Mutating a minibinder against a Chitinophagaceae plasmid stabilization protein

The target is a plasmid stabilization protein from Chitinophagaceae, or possibly one domain of it: MGFQVLIKQEAHEDALAAYNYYEEKQAGLGERFLESLLNRYRQLSENPMANGFIAEDPLGVLRDVRLKRYPYVVVYEIIDQEVIVYAVHNTYRNPQNKLRKV

The starting design is an 86-residue minibinder: MRRRGDDSGALALLNLPEASSPLGIAIFREMQRIAPDPEDEREFFRAVADGDNERAQFVMLRRLVKMDPEEFQEFSRAAREIERAQ

Predicted starting complex, target first:
């Protein structure tokens, strides 16, 4: 029994922007970014509880997990058997922005 | 008090880990109806034929990420309907 991973619109827009950014830097680099993102989404579908809570979340429900080799975190919440992905946040940007979408 | 958005408006469902399942294939066909890409279609079904679920999932993710906002919203609604029918 796994968790269903649900992607909110803003998380989709984050991923698209990151993909385009890396493709602009080098053809094929966006594809490698997507591989890293997919690996995290797969991990979330299997064991989303393995990652810690975001300390700055006033509701105490949001978690994050960092992508391998990329300065991005996936921000999500576990609700029943679903993982709701709110953001794919660039960690070089203002940290307050990763909570803005929740 | 604060809802984290409308569940119907912005969600896209990835059928992980089984992108090559009958449900995964149905969802992928809906992606292609909304935002056709013949090369991604060939790659996806080749992955399915090879039993390569990870590659099939990757093609689905690549398709999803490259959708514009209107395509993503339409796909999210359609994918939820397909899942509910299962």
């Amino acid at each position: 029994m796994g968790f269903q991973v649900l992607i909110k619109q803003e998380a989709h827009e984050d991923a698209l922007a990151a993909y385009n950014y890396y493709e602009e830097k080098q053809a094929g680099l966006g594809e490698r970014f997507l591989e890293s993102l997919l690996n995290r989404y797969r991990q979330l579908s299997e064991n989303p509880m393995a990652n810690g809570f975001i300390a700055e979340d006033p509701l105490g429900v949001l978690r994050d997990v960092r992508l391998k080799r990329y300065p991005y975190v996936v921000v999500y919440e576990i609700i029943d058997q679903e993982v709701i992905v709110y953001a794919v946040h660039n960690t070089y940007r203002n940290p307050q922005n990763k909570l803005r979408k929740v | 008090m604060r809802r984290r958005g409308d569940d119907s408006g912005a969600l896209a469902l990835l059928n992980l880990p089984e992108a090559s399942s009958p449900l995964g294939i149905a969802i992928f066909r809906e992606m292609q109806r909304i935002a056709p890409d013949p090369e991604d279609e060939r790659e996806f079904f080749r992955a399915v034929a090879d039993g390569d679920n990870e590659r099939a999932q990757f093609v689905m993710l690549r398709r999803l990420v490259k959708m514009d906002p209107e395509e993503f919203q339409e796909f999210s609604r359609a994918a939820r309907e397909i899942e509910r029918a299962q």

All structures and binding outcomes here are computed predictions, not assay measurements.

The binder's short strand, residues 10 to 12, pairs with the target's backbone at Ile7 and Gln9. Its third helix lays Phe58, Leu61 and Val65 against the target's helices, around Leu34, Leu38 and Tyr41, while its fourth helix brings Phe72 to target Ile7 and His12. Mutations are always in the binder, and the starting design is the first running best.

1. The first variant has phenylalanine in place of Leu13, glutamine in place of Leu14, methionine in place of Phe58 and leucine in place of Val65. The old residues touch, respectively, target Gln4 and Leu6; Tyr41; Glu31, Leu34, Glu35 and Leu38; and Ala15, Tyr19 and Leu34. The predicted verdict is a large loss. Phe13 and Leu65 reach more of the target, but Met58 reaches less and the binder shifts. No single mutation can be blamed.

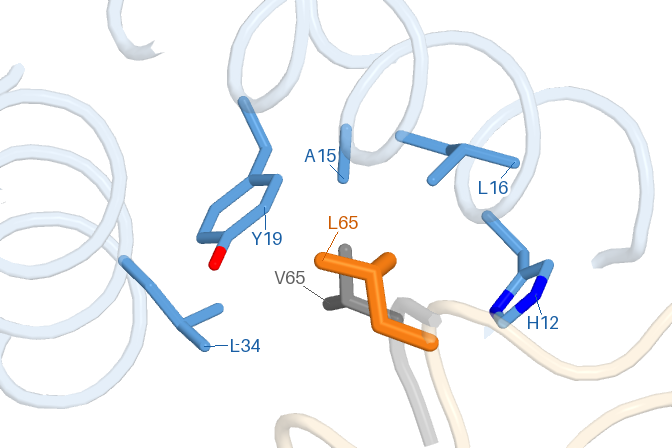
Leucine in place of Val65 near target His12, Ala15, Leu16, Tyr19 and Leu34, with the old side chain gray, the new orange and the target's residues blue. Throughout, dashed lines are the polar contacts of just the one model drawn; the description keeps to bonds found in a majority of the models.

2. Asparagine goes in place of Ala12, whose backbone pairs with target Ile7. Predicted affinity goes down. Asn12 lies against target Gln4 and Leu6 without that hydrogen bond, perhaps because asparagine is poorly suited to strands.

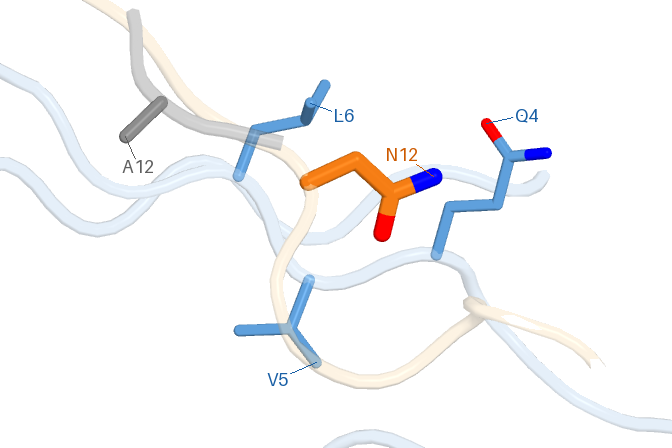
Asparagine in place of Ala12, overlaid near target Gln4, Val5 and Leu6.

3. Next comes arginine in place of Leu61, which rests on target Leu38 and Tyr41. The modeled complex suggests looser binding than the running best. Arg61 keeps only Leu38, and binder Gln57 loses its hydrogen bond to target Arg42. A charge probably fits badly on this hydrophobic patch.

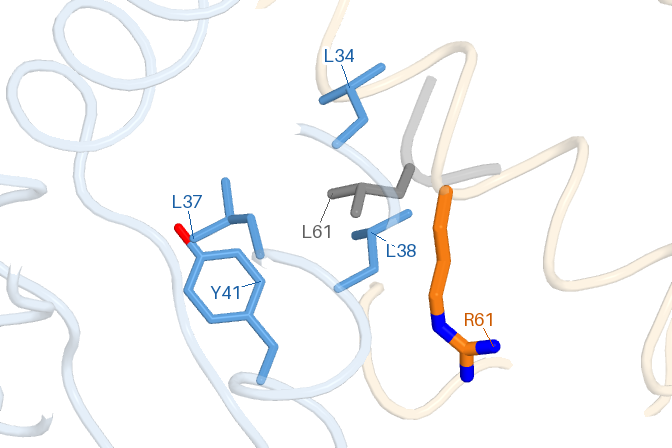
Arginine in place of Leu61 by target Leu34, Leu37, Leu38 and Tyr41.

4. This variant has valine in place of Arg4, a loop residue forming a salt bridge with target Glu77. The computed verdict is a gain, making it the running best. Val4 touches target Ile84 instead, though that lone contact hardly explains the improvement.

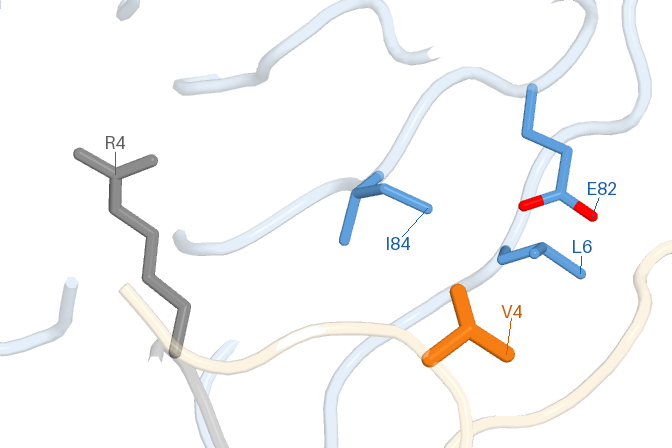
Valine in place of Arg4, overlaid near target Leu6, Glu82 and Ile84.

5. Histidine goes in place of Phe58, which covers target Leu34, Glu35 and Leu38. Affinity is predicted to fall. His58 gives up Leu34, suggesting that a smaller, more polar ring covers the leucines less well.

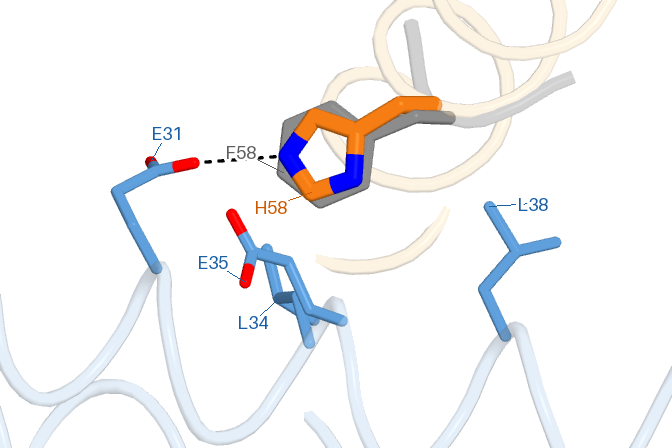
Histidine in place of Phe58 by target Glu31, Leu34, Glu35 and Leu38.

6. Isoleucine goes in place of both Arg2 and Leu14, and tyrosine in place of both Phe58 and Arg62. Arg2 only grazes the target, Leu14 meets its Val5 and Tyr41, Phe58 covers its leucines, and Arg62 forms a salt bridge with its Glu31. The model suggests a looser complex. Ile14 adds contacts, but the binder moves, both tyrosines touch only target Leu38, and the backbone bond to target Gln9 disappears. Any of these could contribute.

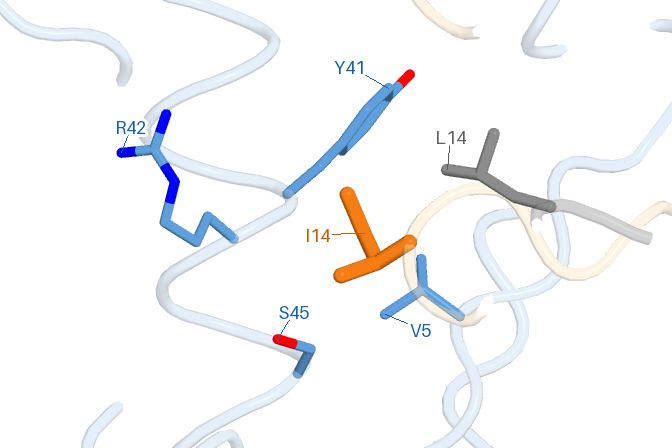
Isoleucine in place of Leu14, overlaid near target Val5, Tyr41, Arg42 and Ser45.

7. This variant combines isoleucine in place of Ala10, valine in place of Leu11, glutamate in place of Gln57 and phenylalanine in place of Leu61. The first two old residues lie along target residues 6 to 9, Gln57 hydrogen-bonds to target Arg42, and Leu61 sits on target Leu34, Leu37, Leu38 and Tyr41. The prediction is a gain, and all four mutations carry forward. Glu57 forms a salt bridge with Arg42, Phe61 covers the same patch with a larger surface, and Ile10 and Val11 make only light contact. Charge pairing, fuller packing and strand-favoring side chains are all plausible contributors.

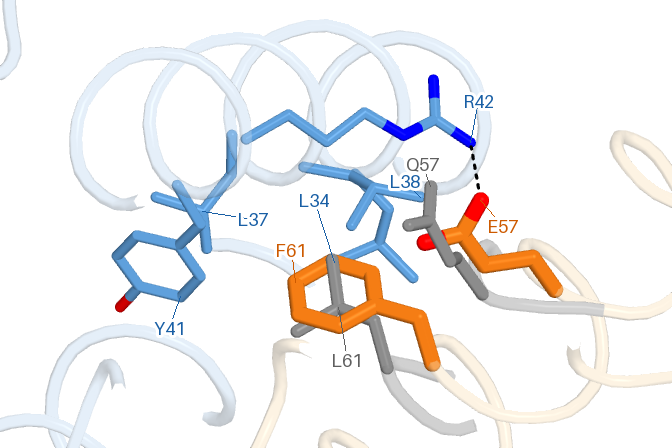
Phenylalanine in place of Leu61 and glutamate in place of Gln57, by target Leu34, Leu37, Leu38, Tyr41 and Arg42.

8. Threonine goes in place of Asp68, a loop residue brushing target His12 and Leu16. Predicted affinity is about level, so the running best stands. Thr68 merely skims His12, consistent with a peripheral position.

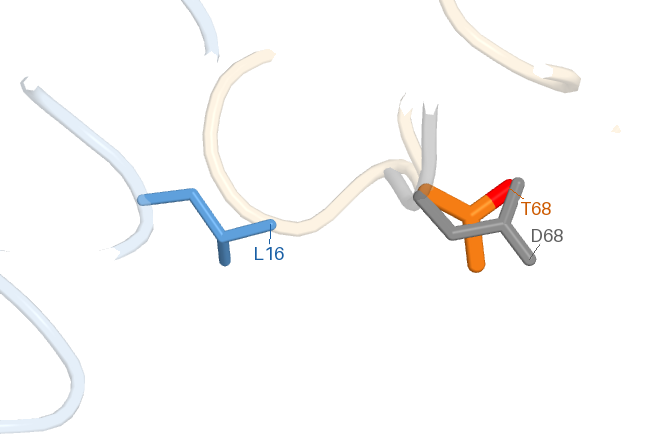
Threonine in place of Asp68 near target Leu16.

9. Arginine goes in place of Phe58, now lying on target Glu31, Leu34 and Glu35. The modeled complex suggests much looser binding. Arg58 hardly reaches the target and makes no salt bridge with either glutamate. The hydrophobic ring seems to matter more than an opposite charge.

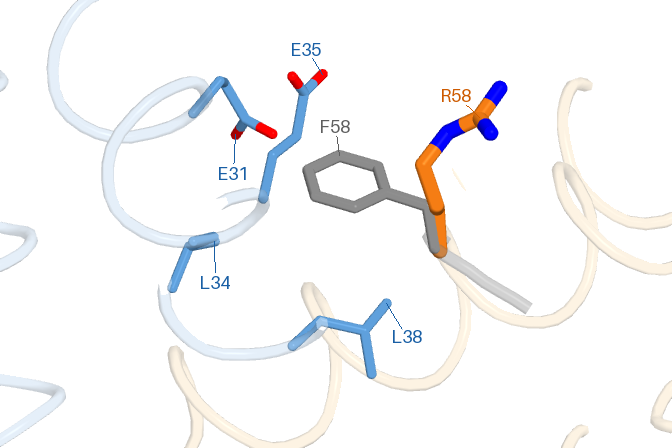
Arginine in place of Phe58 by target Glu31, Leu34, Glu35 and Leu38.

10. Here arginine goes in place of Leu14, a loop residue touching target Val5 and Tyr41. The predicted verdict is a gain, giving a new running best. Arg14 lies against target Gln4 instead, and binder Glu57 picks up target Leu38. This edge may suit a long polar side chain, but the contacts offer no clear explanation.

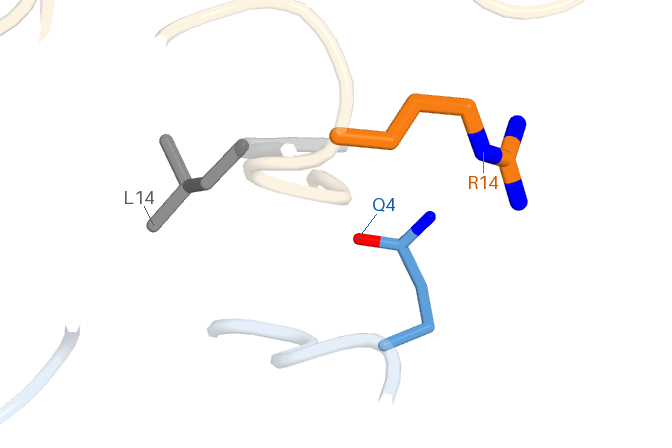
Arginine in place of Leu14, overlaid near target Gln4.

11. Asparagine goes in place of Phe58, still against target Glu31, Leu34 and Glu35. Computed affinity drops sharply. Asn58 hydrogen-bonds to target Arg42, but the ring's packing is gone and binder Arg62 loses its salt bridge to Glu31. New polar bonds apparently cannot make up for the missing hydrophobic cover.

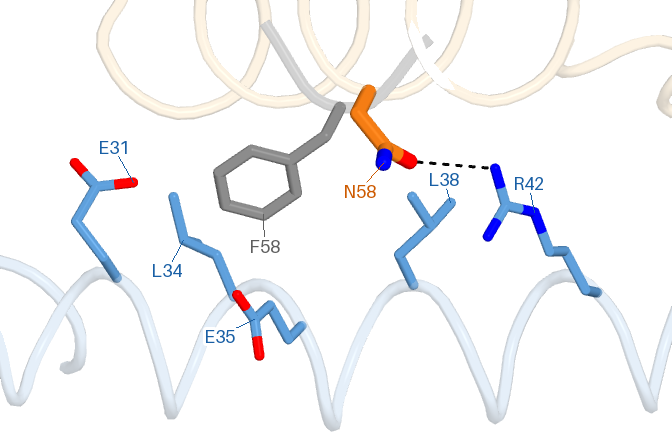
Asparagine in place of Phe58 by target Glu31, Leu34, Glu35, Leu38 and Arg42.

12. This variant has leucine in place of Val4, phenylalanine in place of both Leu64 and Val65, and glutamate in place of Asp68. Val65 sits on target Ala15 and Leu34, while the others make little or no contact. The model suggests far weaker binding. Phe65 spreads onto target His12, Leu16 and Tyr19, and the binder shifts. As in variant 1, extra bulk at position 65 may displace the helix, though neither variant isolates it.

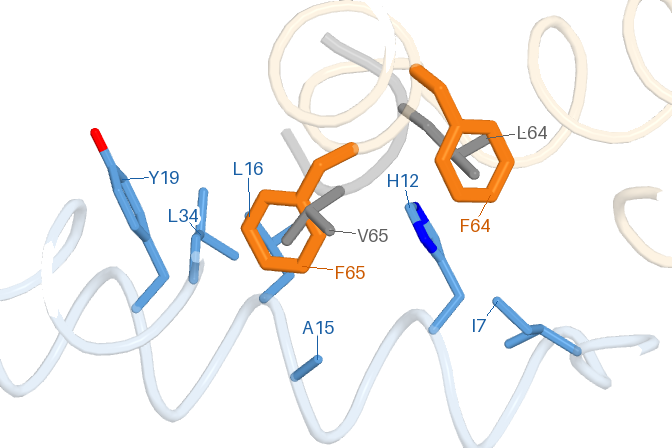
Phenylalanine in place of Val65 and Leu64, by target Ile7, His12, Ala15, Leu16, Tyr19 and Leu34.

13. Glutamine goes in place of Arg2, tyrosine in place of Val11, lysine in place of Leu13 and histidine in place of Lys66. Arg2 has no stable contact, Val11 and Leu13 pair with the target's strand, Leu13 also touches its Val5, Ile7 and Tyr41, and Lys66 rests on its Tyr19. The predicted verdict is a heavy loss. His66 keeps Tyr19, but the binder moves and its backbone bonds to target Val5, Ile7 and Gln9 vanish. Broken strand pairing is a likely cause.

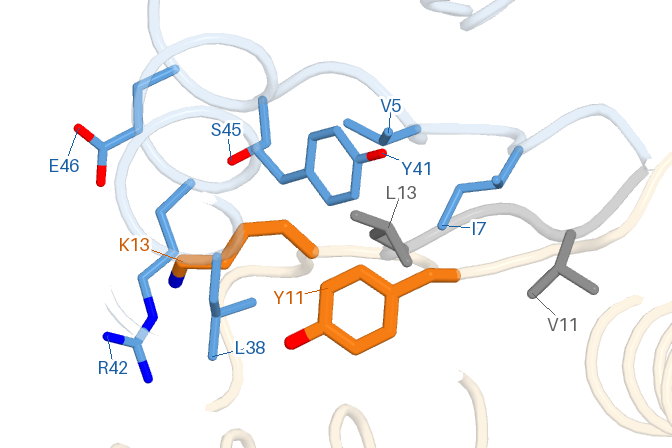
Lysine in place of Leu13 and tyrosine in place of Val11, overlaid near target Val5, Ile7, Leu38, Tyr41 and Arg42.

14. Next come isoleucine in place of Arg2, glutamine in place of Ile10, tryptophan in place of Lys66 and tyrosine in place of Pro69. Arg2 is unengaged, Ile10 touches target Leu6 and Lys8, Lys66 target Tyr19, and Pro69 target Gln9 and Glu13. Predicted affinity falls steeply. The binder cannot be placed reliably, so its contacts cannot explain why.

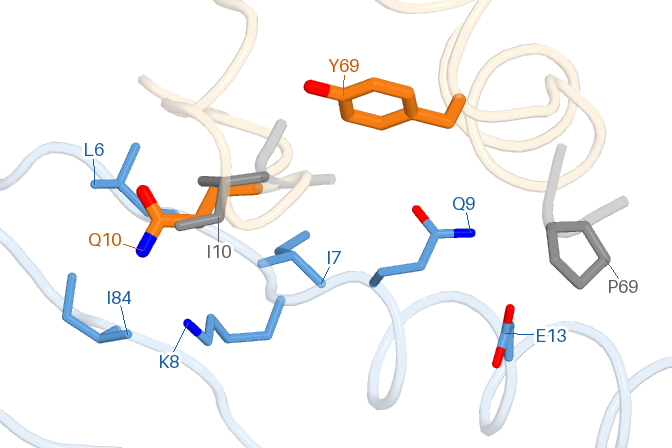
Glutamine in place of Ile10 and tyrosine in place of Pro69, near target Leu6, Ile7, Lys8, Gln9 and Glu13.

15. Arginine returns in place of Val4, which by now has no lasting target contact. The model suggests essentially unchanged binding, and Val4 stays. Arg4 finds no partner either, so valine's earlier advantage seems to depend on the rest of the design.

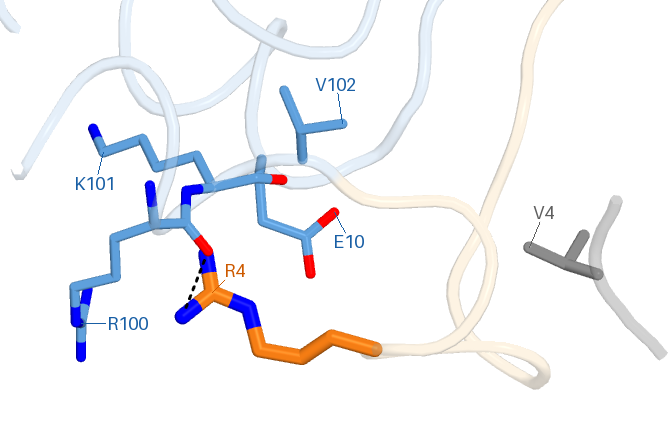
Arginine in place of Val4, overlaid near target Glu10, Arg100, Lys101 and Val102.

16. This variant has histidine in place of Arg3, tyrosine in place of Gly9, aspartate in place of Glu57 and valine in place of Met67. Arg3 is unengaged, Gly9 and Met67 make backbone bonds to target Gln9 and His12, and Glu57 pairs with target Arg42. The computed verdict is a large loss. Val67 keeps its bond, but the strand's bonds to target Gln9 and Ile7 disappear, as does the salt bridge. Tyrosine may crowd the strand and aspartate may be too short, though their effects cannot be separated.

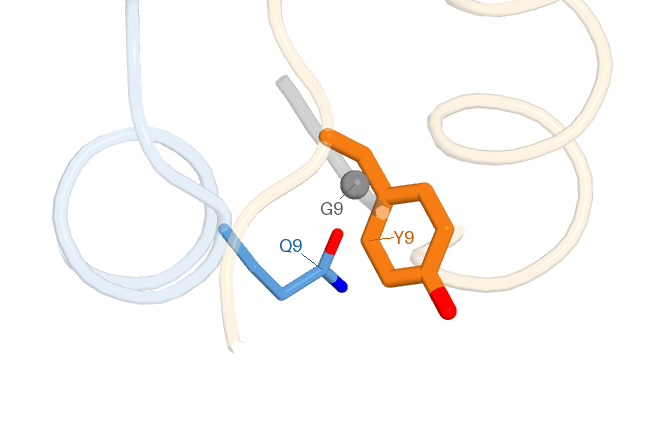
Tyrosine in place of Gly9 near target Gln9.

The best design overall is variant 10, carrying Val4, Ile10, Val11, Arg14, Glu57 and Phe61. It is predicted to bind far better than the starting design, with a confidently modeled interface: MRRVGDDSGIVALRNLPEASSPLGIAIFREMQRIAPDPEDEREFFRAVADGDNERAEFVMFRRLVKMDPEEFQEFSRAAREIERAQ

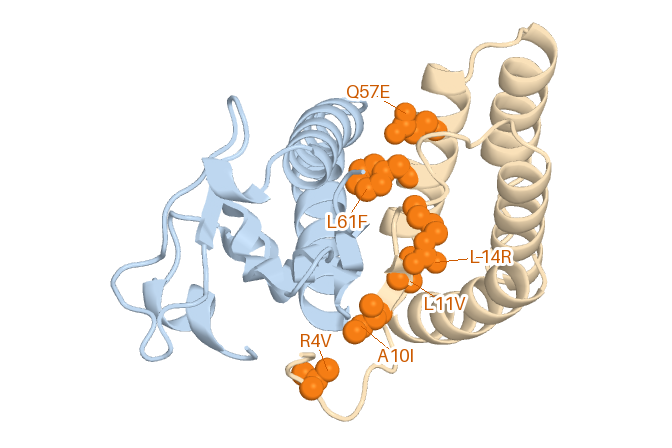
The final complex, with the target pale blue, the binder pale orange and the side chains that differ from the start as orange spheres.

Against this target, the predictions favor strand pairing beside a hydrophobic helix face. Binder Gly9, Val11 and Leu13 bond to the backbone of target Gln9, Ile7 and Val5, with hydrophobic Ile10 and small Ala12 between them and arginine at position 14. On the helix, phenylalanine at 58 fares better than histidine, arginine or asparagine, and position 61 suits a large hydrophobic side chain over target Leu34, Leu37, Leu38 and Tyr41. Binder Glu57 and Arg62 flank this core with salt bridges to target Arg42 and Glu31, while compact Val65 and aromatic Phe72 extend the packing toward target Ala15 and His12. The predictions argue against polar side chains at 58, a positive charge at 61, changes that disrupt the strand and, more tentatively, extra bulk at 65.